# Editing a nanobody against a Magnetospirillum STAS domain

The target is a STAS domain-containing protein from Magnetospirillum, and the sequence here may cover just one domain. The site is mostly helical and mixes hydrophobic and charged side chains.

Target: MQYKVQNDGNIALVVLEGQLDFSANDTFEKLLDTLKSSKPAKLVFDLSGLTTIDSVGLGLLYIASEDLQGVPVVLRNPQGYVARLLDLTDASKMFQIERM

Starting nanobody (VHH): QVQLVESGGGSAQPGGSLRLSCAVSGSILFVINLGWFRQAPGKQRELVARISVMDGETNYADSVKGRFTISRDNGWNTVYLQSNSLKPEDSAVYYCNVEAWVRGRRSEQDYWGQGTQVTVSS

Modelled complex:
């Protein structure tokens, strides 16, 4: 899993690429440390480059929302299998999902 | 918290059928797996059937393949076990199981119902 962080004022835009699964744990933890330091008012994960996500990956996104103490977390532009999996797990009850 | 309530147990004759239901409620963020386990006196608890919410894949114990069918409603609020061609060796306490992510935890958790008795006469 690779990521890029782009800040737009107090909004953190994180572009994710590749696979968000168990193998991403260490990389995602470093990302969370960066996000906690910047203290954004809103966090956006751009999922357009994400090819797979599993239950661990969904759990990592949940941990991000808990660690940022209620900062709104938006999942943007899920594609293909990732979009279907977010629908099957009813992730919109936990995250705001944007499609553009 | 998470609550699981089984129903539909009872007595059956060999060759008969029972439909078990489990109502799932509580502060669940998302469900990974729904399942049925059973435990006969003097035996270990064993998997009977499991369904993955994420990909729809089902798994069955060899002893029930072709006789039992696991299913769920439009989501994860209810899981069913249709138990056909019942045999005396199917007699056990049947437990509903949910593997899920819940608010306030940093890993997935397993939750269990209190069980429902199935008795197939010999």
């Amino acid at each position: 899993m690779q990521y890029k962080v782009q800040n737009d004022g107090n909004i953190a835009l994180v572009v994710l690429e590749g696979q968000l699964d168990f193998s991403a744990n260490d990389t995602f933890e470093k990302l969370l440390d960066t996000l906690k330091s910047s203290k954004p008012a809103k966090l956006v994960f751009d999922l357009s480059g994400l090819t797979t996500i599993d239950s661990v990956g969904l759990g990592l996104l949940y941990i991000a929302s808990e660690d940022l103490q209620g900062v709104p977390v938006v999942l943007r532009n899920p594609q293909g299998y990732v979009a279907r999996l977010l629908d099957l797990t009813d992730a919109s009850k936990m995250f705001q999902i944007e499609r553009m | 918290q998470v609550q699981l309530v089984e129903s539909g147990g009872g007595s059956a004759q060999p060759g008969g059928s029972l439909r078990l239901s489990c109502a799932v409620s509580g502060s669940i963020l998302f469900v990974i797996n729904l399942g049925w386990f059973r435990q006969a006196p003097g035996k270990q608890r064993e998997l009977v059937a499991r369904i993955s919410v994420m990909d729809g894949e089902t798994n069955y114990a060899d002893s029930v393949k072709g006789r039992f069918t696991i299913s769920r409603d439009n989501g994860w609020n209810t899981v069913y076990l249709q138990s056909n061609s019942l045999k005396p060796e199917d007699s056990a306490v049947y437990y509903c199981n949910v593997e899920a992510w819940v608010r306030g935890r940093r890993s997935e958790q397993d939750y269990w119902g209190q069980g429902t008795q199935v008795t197939v006469s010999s």

All structures and outcomes here are model predictions, untested by experiment. Numbering runs sequentially along each chain, without an antibody scheme. Edits always refer to the binder, and each mutant is built on and compared with the current lead. That is initially the starting nanobody, which the model cannot place reliably, so its contacts are unknown.

## F30M, R105L, R106K

These edits replace a CDR1 aromatic and two CDR3 arginines. Would ordering this mutant give me a better binder?

Prediction: No, a worse one. Its placement remains uncertain, so contacts cannot explain why.

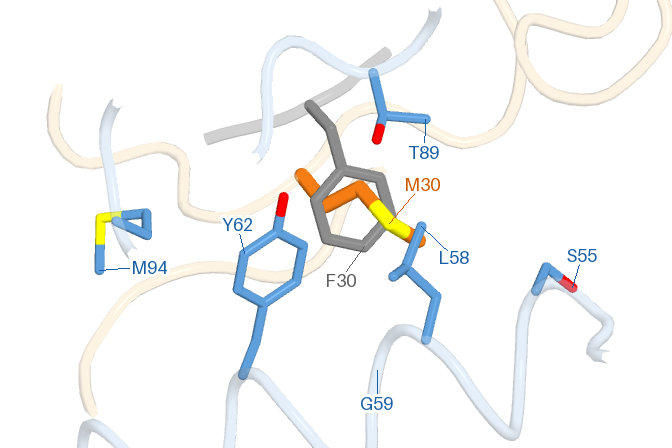
F30M near target L58, Y62 and M94, with the old side chain gray, the new one orange and target residues blue. These views use one predicted model apiece and draw its polar contacts as dashes; only those that persist from model to model count as bonds in the text.

## W101Q, R105Y

CDR3 gives up one aromatic and gains another. Is this mutant stronger or weaker than the current lead?

Prediction: Weaker, again without a dependable binding mode.

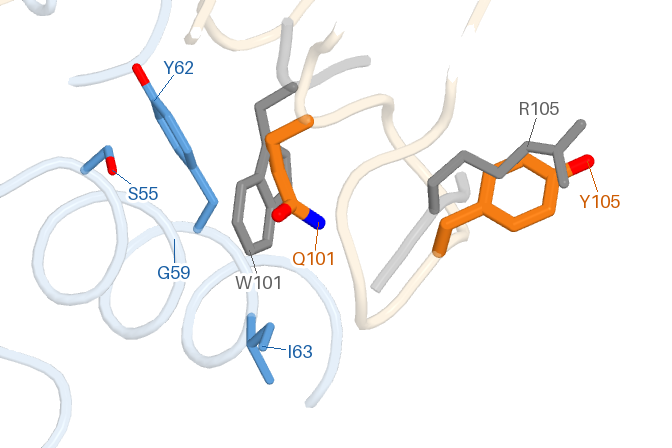
W101Q and R105Y with target G59, Y62 and I63.

## R103W, G104K

CDR3 trades an arginine for tryptophan and a flexible glycine for lysine. What is the expected effect on binding?

Prediction: Diminished binding, with no trustworthy interface to inspect.

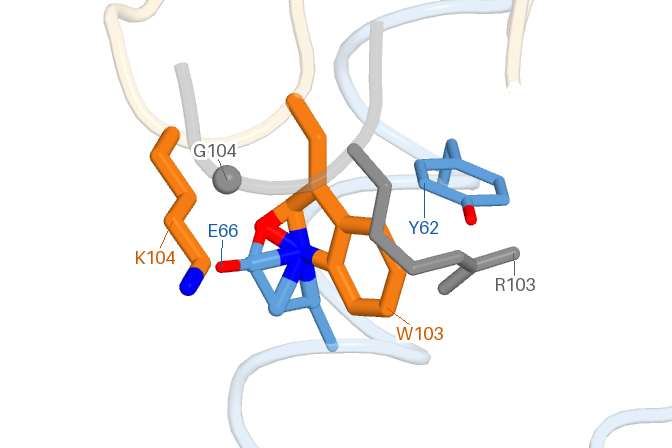
R103W and G104K with target Y62 and E66, the old binder laid onto the new pose.

## M54W, W101L

A tryptophan enters CDR2 while another leaves CDR3. Would this give a better binder?

Prediction: No, a worse one, and how it docks stays unclear.

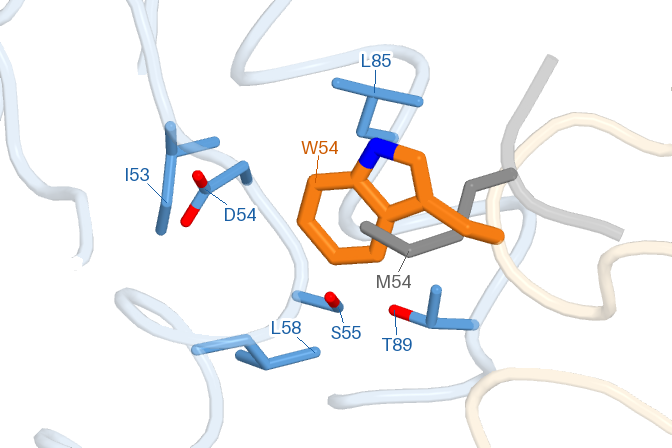
M54W with target L58, L85 and T89.

## F30H, I32V

CDR1 gets a more polar ring and a smaller aliphatic side chain. Stronger or weaker?

Prediction: Weaker. The geometry is too uncertain to suggest a cause.

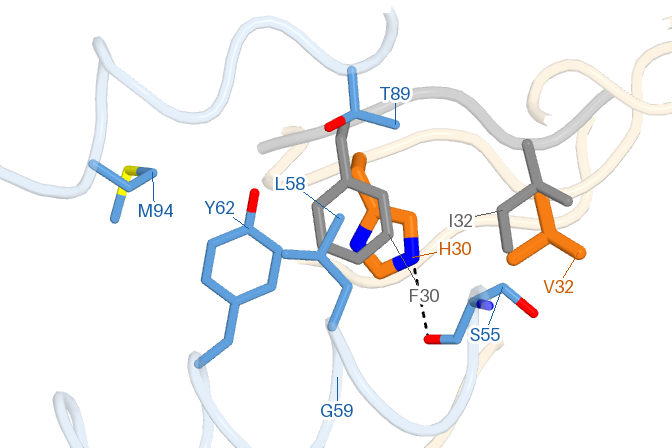
F30H and I32V with target S55, L58 and Y62.

## R105K, R106P

Neighboring CDR3 arginines become lysine and proline. What should happen to binding?

Prediction: It diminishes, and the nanobody still has no settled position.

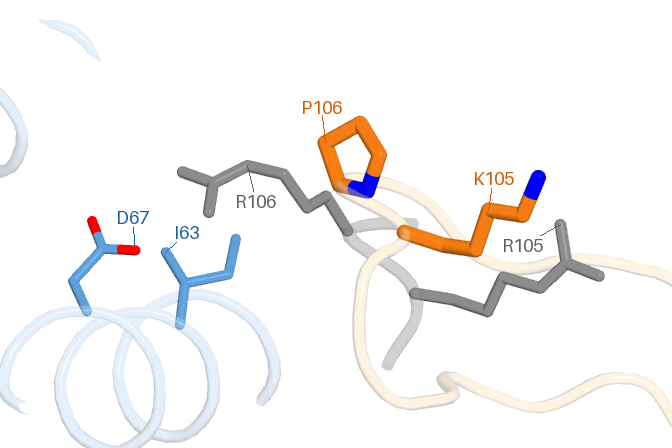
R105K and R106P with target I63 and D67.

## L29F, V102I, G104A

Three residues grow, one in CDR1 and two in CDR3. Is this a better binder to order?

Prediction: No, a worse one, with its contacts unresolved.

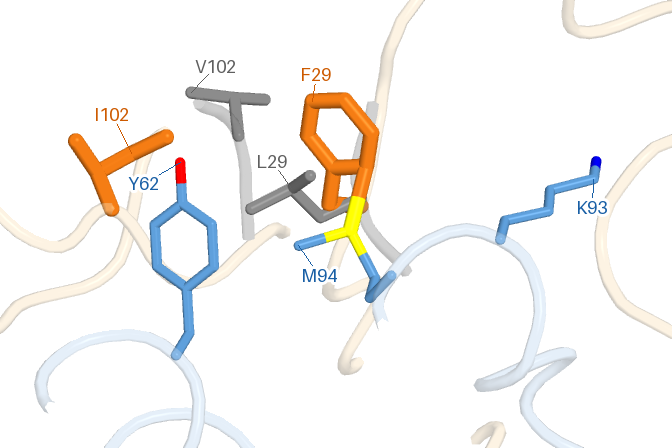
L29F and V102I with target Y62, K93 and M94.

## V53I, R103Y

A CDR2 valine lengthens and a CDR3 arginine turns aromatic. Is the mutant stronger or weaker?

Prediction: Neither; it is about equivalent, and still not reliably placed.

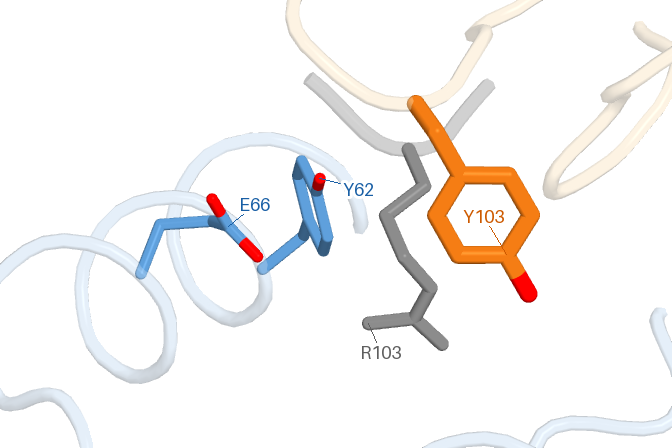
R103Y with target Y62 and E66.

## W101F, S107R

CDR3 gets a smaller aromatic and an extra positive charge. What effect is expected?

Prediction: Greatly enhanced binding, now with a credible pose. Binder F101 rests on target V56, G59, L60 and I63, while binder R107 lies against target N25 and forms salt bridges with D26 and E29. A compact ring plausibly suits the hydrophobic helix face and arginine the acidic patch, though their contributions cannot be separated. This becomes the current lead.

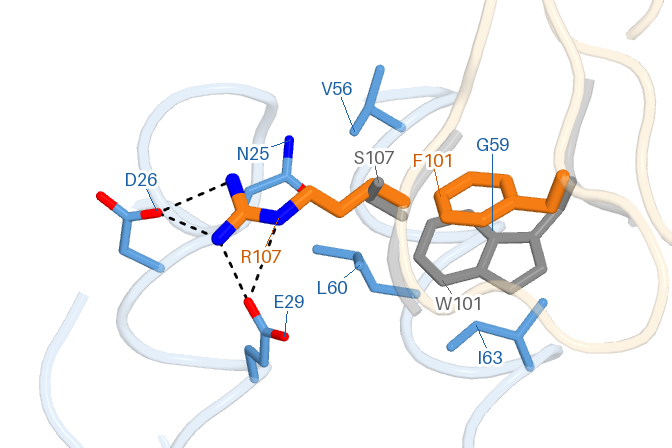
W101F and S107R with target D26, E29, L60 and I63, the old binder laid onto the new pose.

## M54A, R106H, E108Y

Binder M54 touches target S55 and T89. Binder R106 lies along target E29 and L32 and pairs with D33 and D67, close to the like-charged K36. Binder E108, also in CDR3, meets target F22 and V56 and hydrogen-bonds to N25. Would replacing all three improve the binder?

Prediction: No, it gets worse. Binder A54 keeps only target S55, and binder Y108 only target V56. Binder H106 hydrogen-bonds to target N25, E29 and D67, but those bonds may not repay the lost salt bridges and packing.

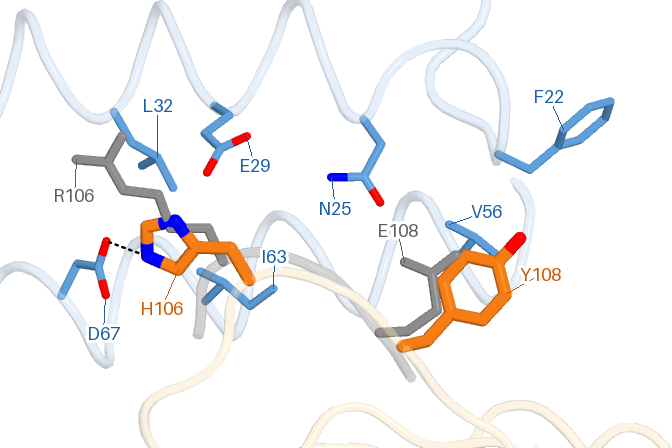
R106H and E108Y with target N25, E29, V56 and D67.

## F30Y, I32N, R106Y

Binder F30 nestles among target L58, G59, Y62 and M94, binder I32 covers target S55 and V56, and binder R106 holds its salt bridges. Stronger or weaker?

Prediction: Far weaker, and the pose becomes unreliable. Added polarity in CDR1 and lost charge in CDR3 are both plausible causes.

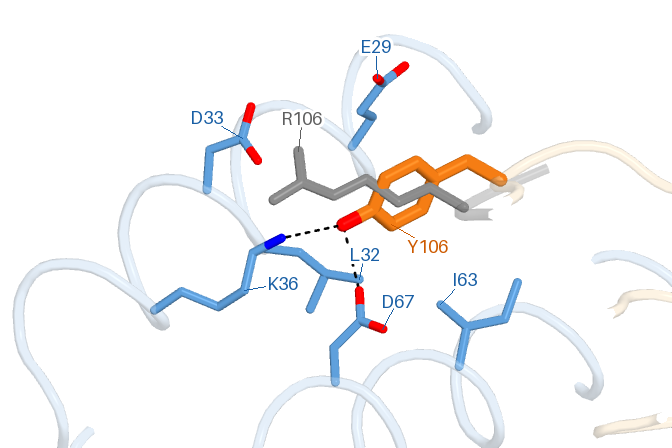
R106Y with target D33, K36 and D67.

## S52D, M54F

In CDR2, binder S52 has no lasting contact, while M54 touches target S55 and T89. How should binding respond?

Prediction: It is enhanced. Binder D52 hydrogen-bonds to target S55, and binder F54 sits against target L58 and T89. The pair seems to give the serine a polar partner and the leucine a hydrophobic one. Both edits join the current lead.

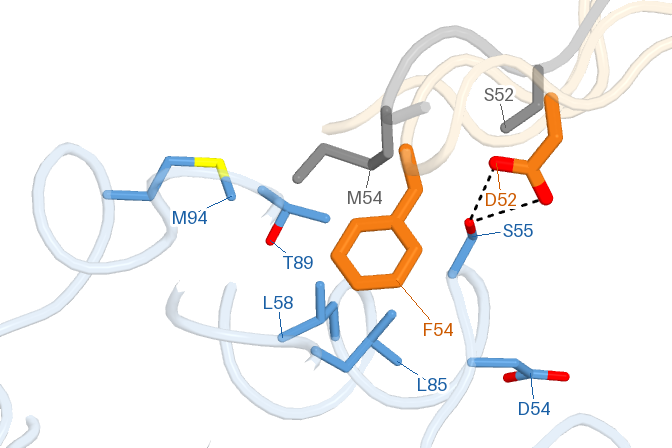
S52D and M54F with target S55, L58 and T89.

## I32L, F54W, R106Y

Binder I32 covers target S55 and V56, binder F54 meets target L58 and T89, and binder R106 pairs with target D33 and D67. Would this mutant be a better order?

Prediction: No, a far worse one. Binder L32 keeps the same partners, but W54 swaps target L58 for S55 and M94. Binder Y106 hydrogen-bonds to target N25 and D67 without salt bridges, and binder R103 loses its packing against target E66. Every replacement of R106 has come in a poorer mutant, suggesting arginine matters, although none is tried alone.

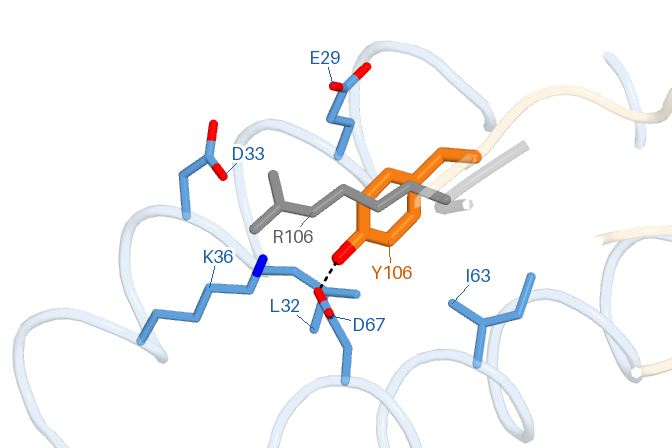
R106Y with target E29, D33 and D67.

## F54M, F101W, R107S

These edits restore starting residues. Binder F54 contacts target L58 and T89, binder F101 the helix around target L60, and binder R107 target D26 and E29. Stronger or weaker?

Prediction: Far weaker, and the pose moves. Binder M54 trades target L58 for S55 and L85, binder W101 retains only target G59 and I63, and binder S107 has no stable partner. The retained D52 appears unable to compensate.

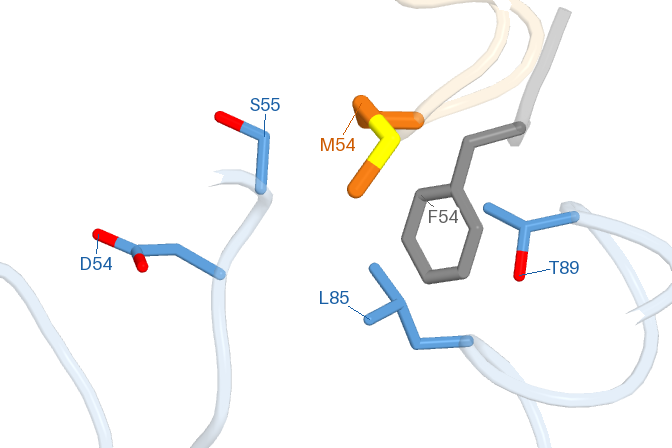
F54M with target S55, L85 and T89, the old binder laid onto the new pose.

## F54M, R107A

Binder F101 stays while F54, against target L58 and T89, and the salt-bridging binder R107 are replaced. What is the expected effect?

Prediction: Sharply diminished binding. Binder A107 makes no steady contact, and M54 touches target D54, S55, L85 and T89 but not L58. Keeping F101 is not enough, and the lost charge pairing is a likely contributor.

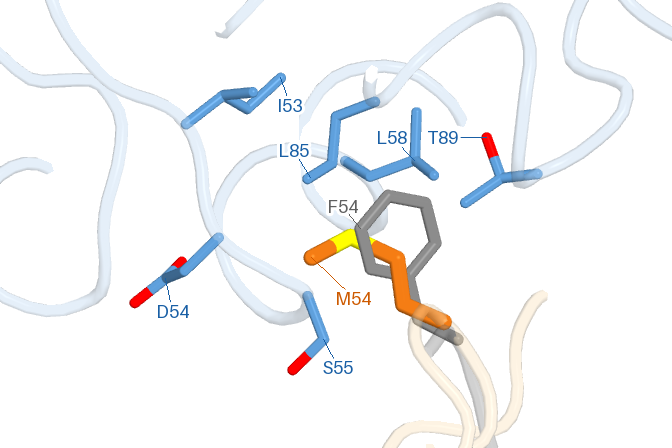
F54M with target D54, S55, L85 and T89.

## F54L, R105L

Binder F54 leans on target L58 and T89, while binder R105 only grazes target I63. Would two leucines make a better binder?

Prediction: No, a worse one. Binder L54 keeps those partners and adds target S55, and binder L105 stays peripheral. Elsewhere, binder L29 and R103 lose their packing against target I63 and E66, respectively, perhaps reflecting a looser fit.

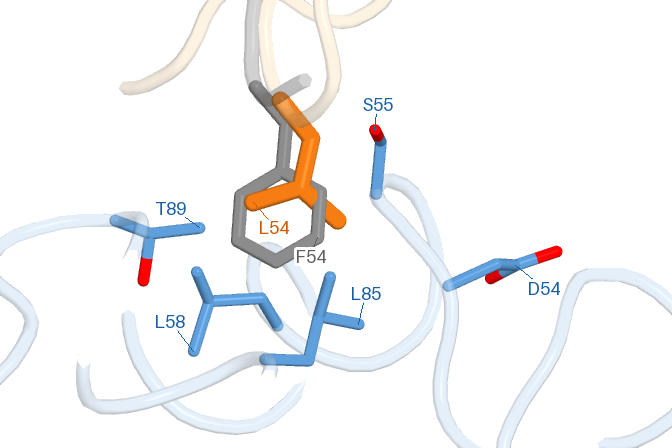
F54L with target S55, L58 and T89.

## I32Y, D52F, F54Y

Binder I32 and D52 both engage target S55, with binder F54 against target L58 and T89. Is the mutant stronger or weaker?

Prediction: Far weaker, with no dependable placement. The larger rings may crowd this region, and phenylalanine cannot supply the hydrogen bond of binder D52.

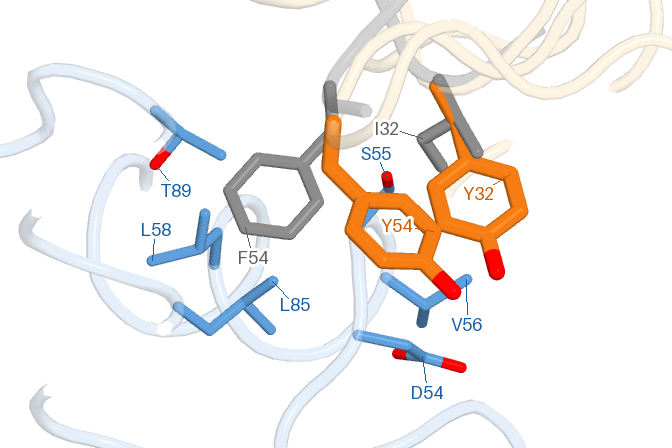
I32Y and F54Y with target S55, V56 and L58, the mutant laid onto the earlier design's pose.

## D55L, E99K, E108P

Binder D55 in CDR2 and E99 in CDR3 lack steady contacts, while E108 hydrogen-bonds to target N25 and touches V56. What should happen to binding?

Prediction: It is enhanced. Binder L55 reaches target L85, binder K99 stays out of contact, and binder P108 only brushes target N25. New hydrophobic contact, less negative charge facing an acidic site and a stiffer loop could each help. All three edits enter the current lead.

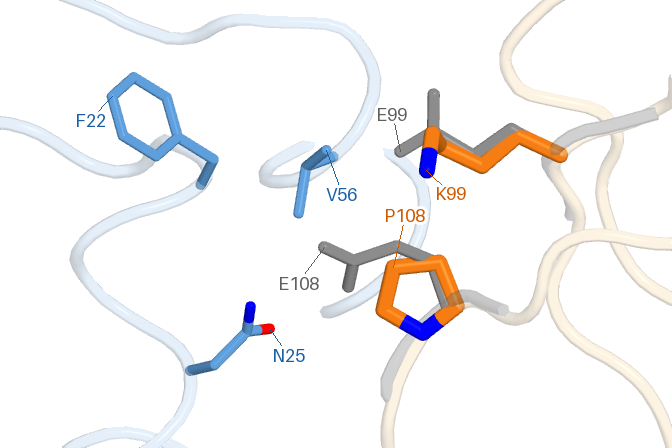
E99K and E108P with target F22, N25 and V56.

## I32V, F54M, L55D

Binder I32 covers target S55 and V56, binder F54 contacts target L58, T89 and A91, and binder L55 meets target L85. Would ordering this give a better binder?

Prediction: No, a worse one. Binder V32 keeps its partners, and D55 loses target L85. Binder M54 spreads across target I53, D54, S55, L58, L85 and T89, with a backbone hydrogen bond to S55. Touching more residues need not mean fitting better.

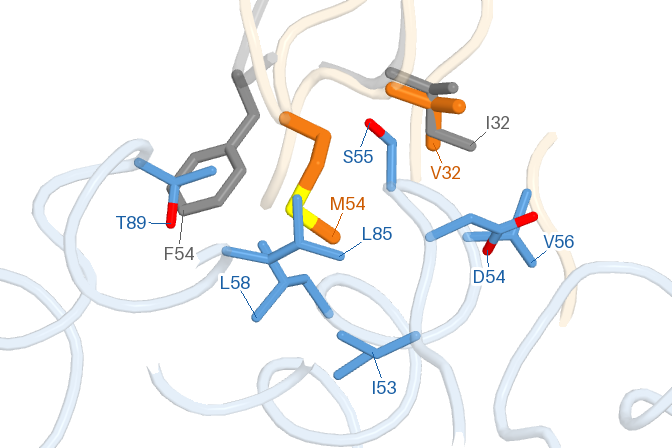
I32V and F54M with target S55, V56, L58 and L85.

## What this target wants

The best design carries S52D, M54F, D55L, E99K, W101F, S107R and E108P. It is predicted to bind far better than the start, with a confidently modelled interface.

Final nanobody: QVQLVESGGGSAQPGGSLRLSCAVSGSILFVINLGWFRQAPGKQRELVARIDVFLGETNYADSVKGRFTISRDNGWNTVYLQSNSLKPEDSAVYYCNVKAFVRGRRRPQDYWGQGTQVTVSS

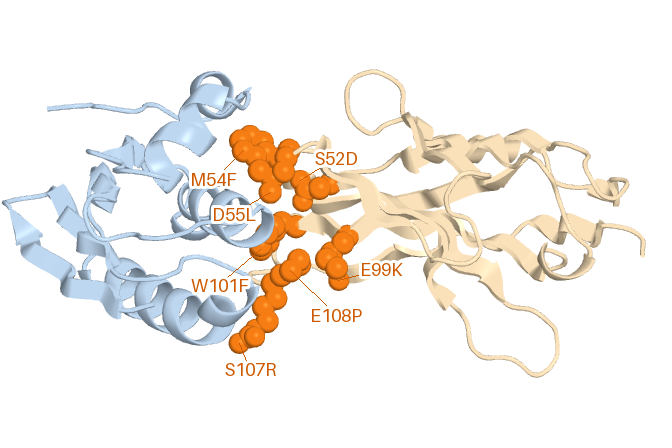
The final complex, target pale blue and binder pale orange, with side chains that differ from the start as orange spheres.

The predictions favor a hydrophobic center. Binder F101 covers target G59, L60 and I63, supported by binder L29, F30 and I32 from CDR1. In CDR2, they favor phenylalanine at 54 against target L58, T89 and A91, leucine at 55 against target L85, and aspartate at 52 to hydrogen-bond with target S55.

Along the acidic edge, they favor arginines: binder R107 for target D26 and E29, binder R106 for target D33 and D67, and binder R103 for target E66, though the evidence for R103 is weaker.

They disfavor removing arginine at binder 106 or 107, tryptophan at 54 or 101, more polar residues at 30 and 32, and crowding around target S55. Because every mutant combines edits, these preferences remain inferences.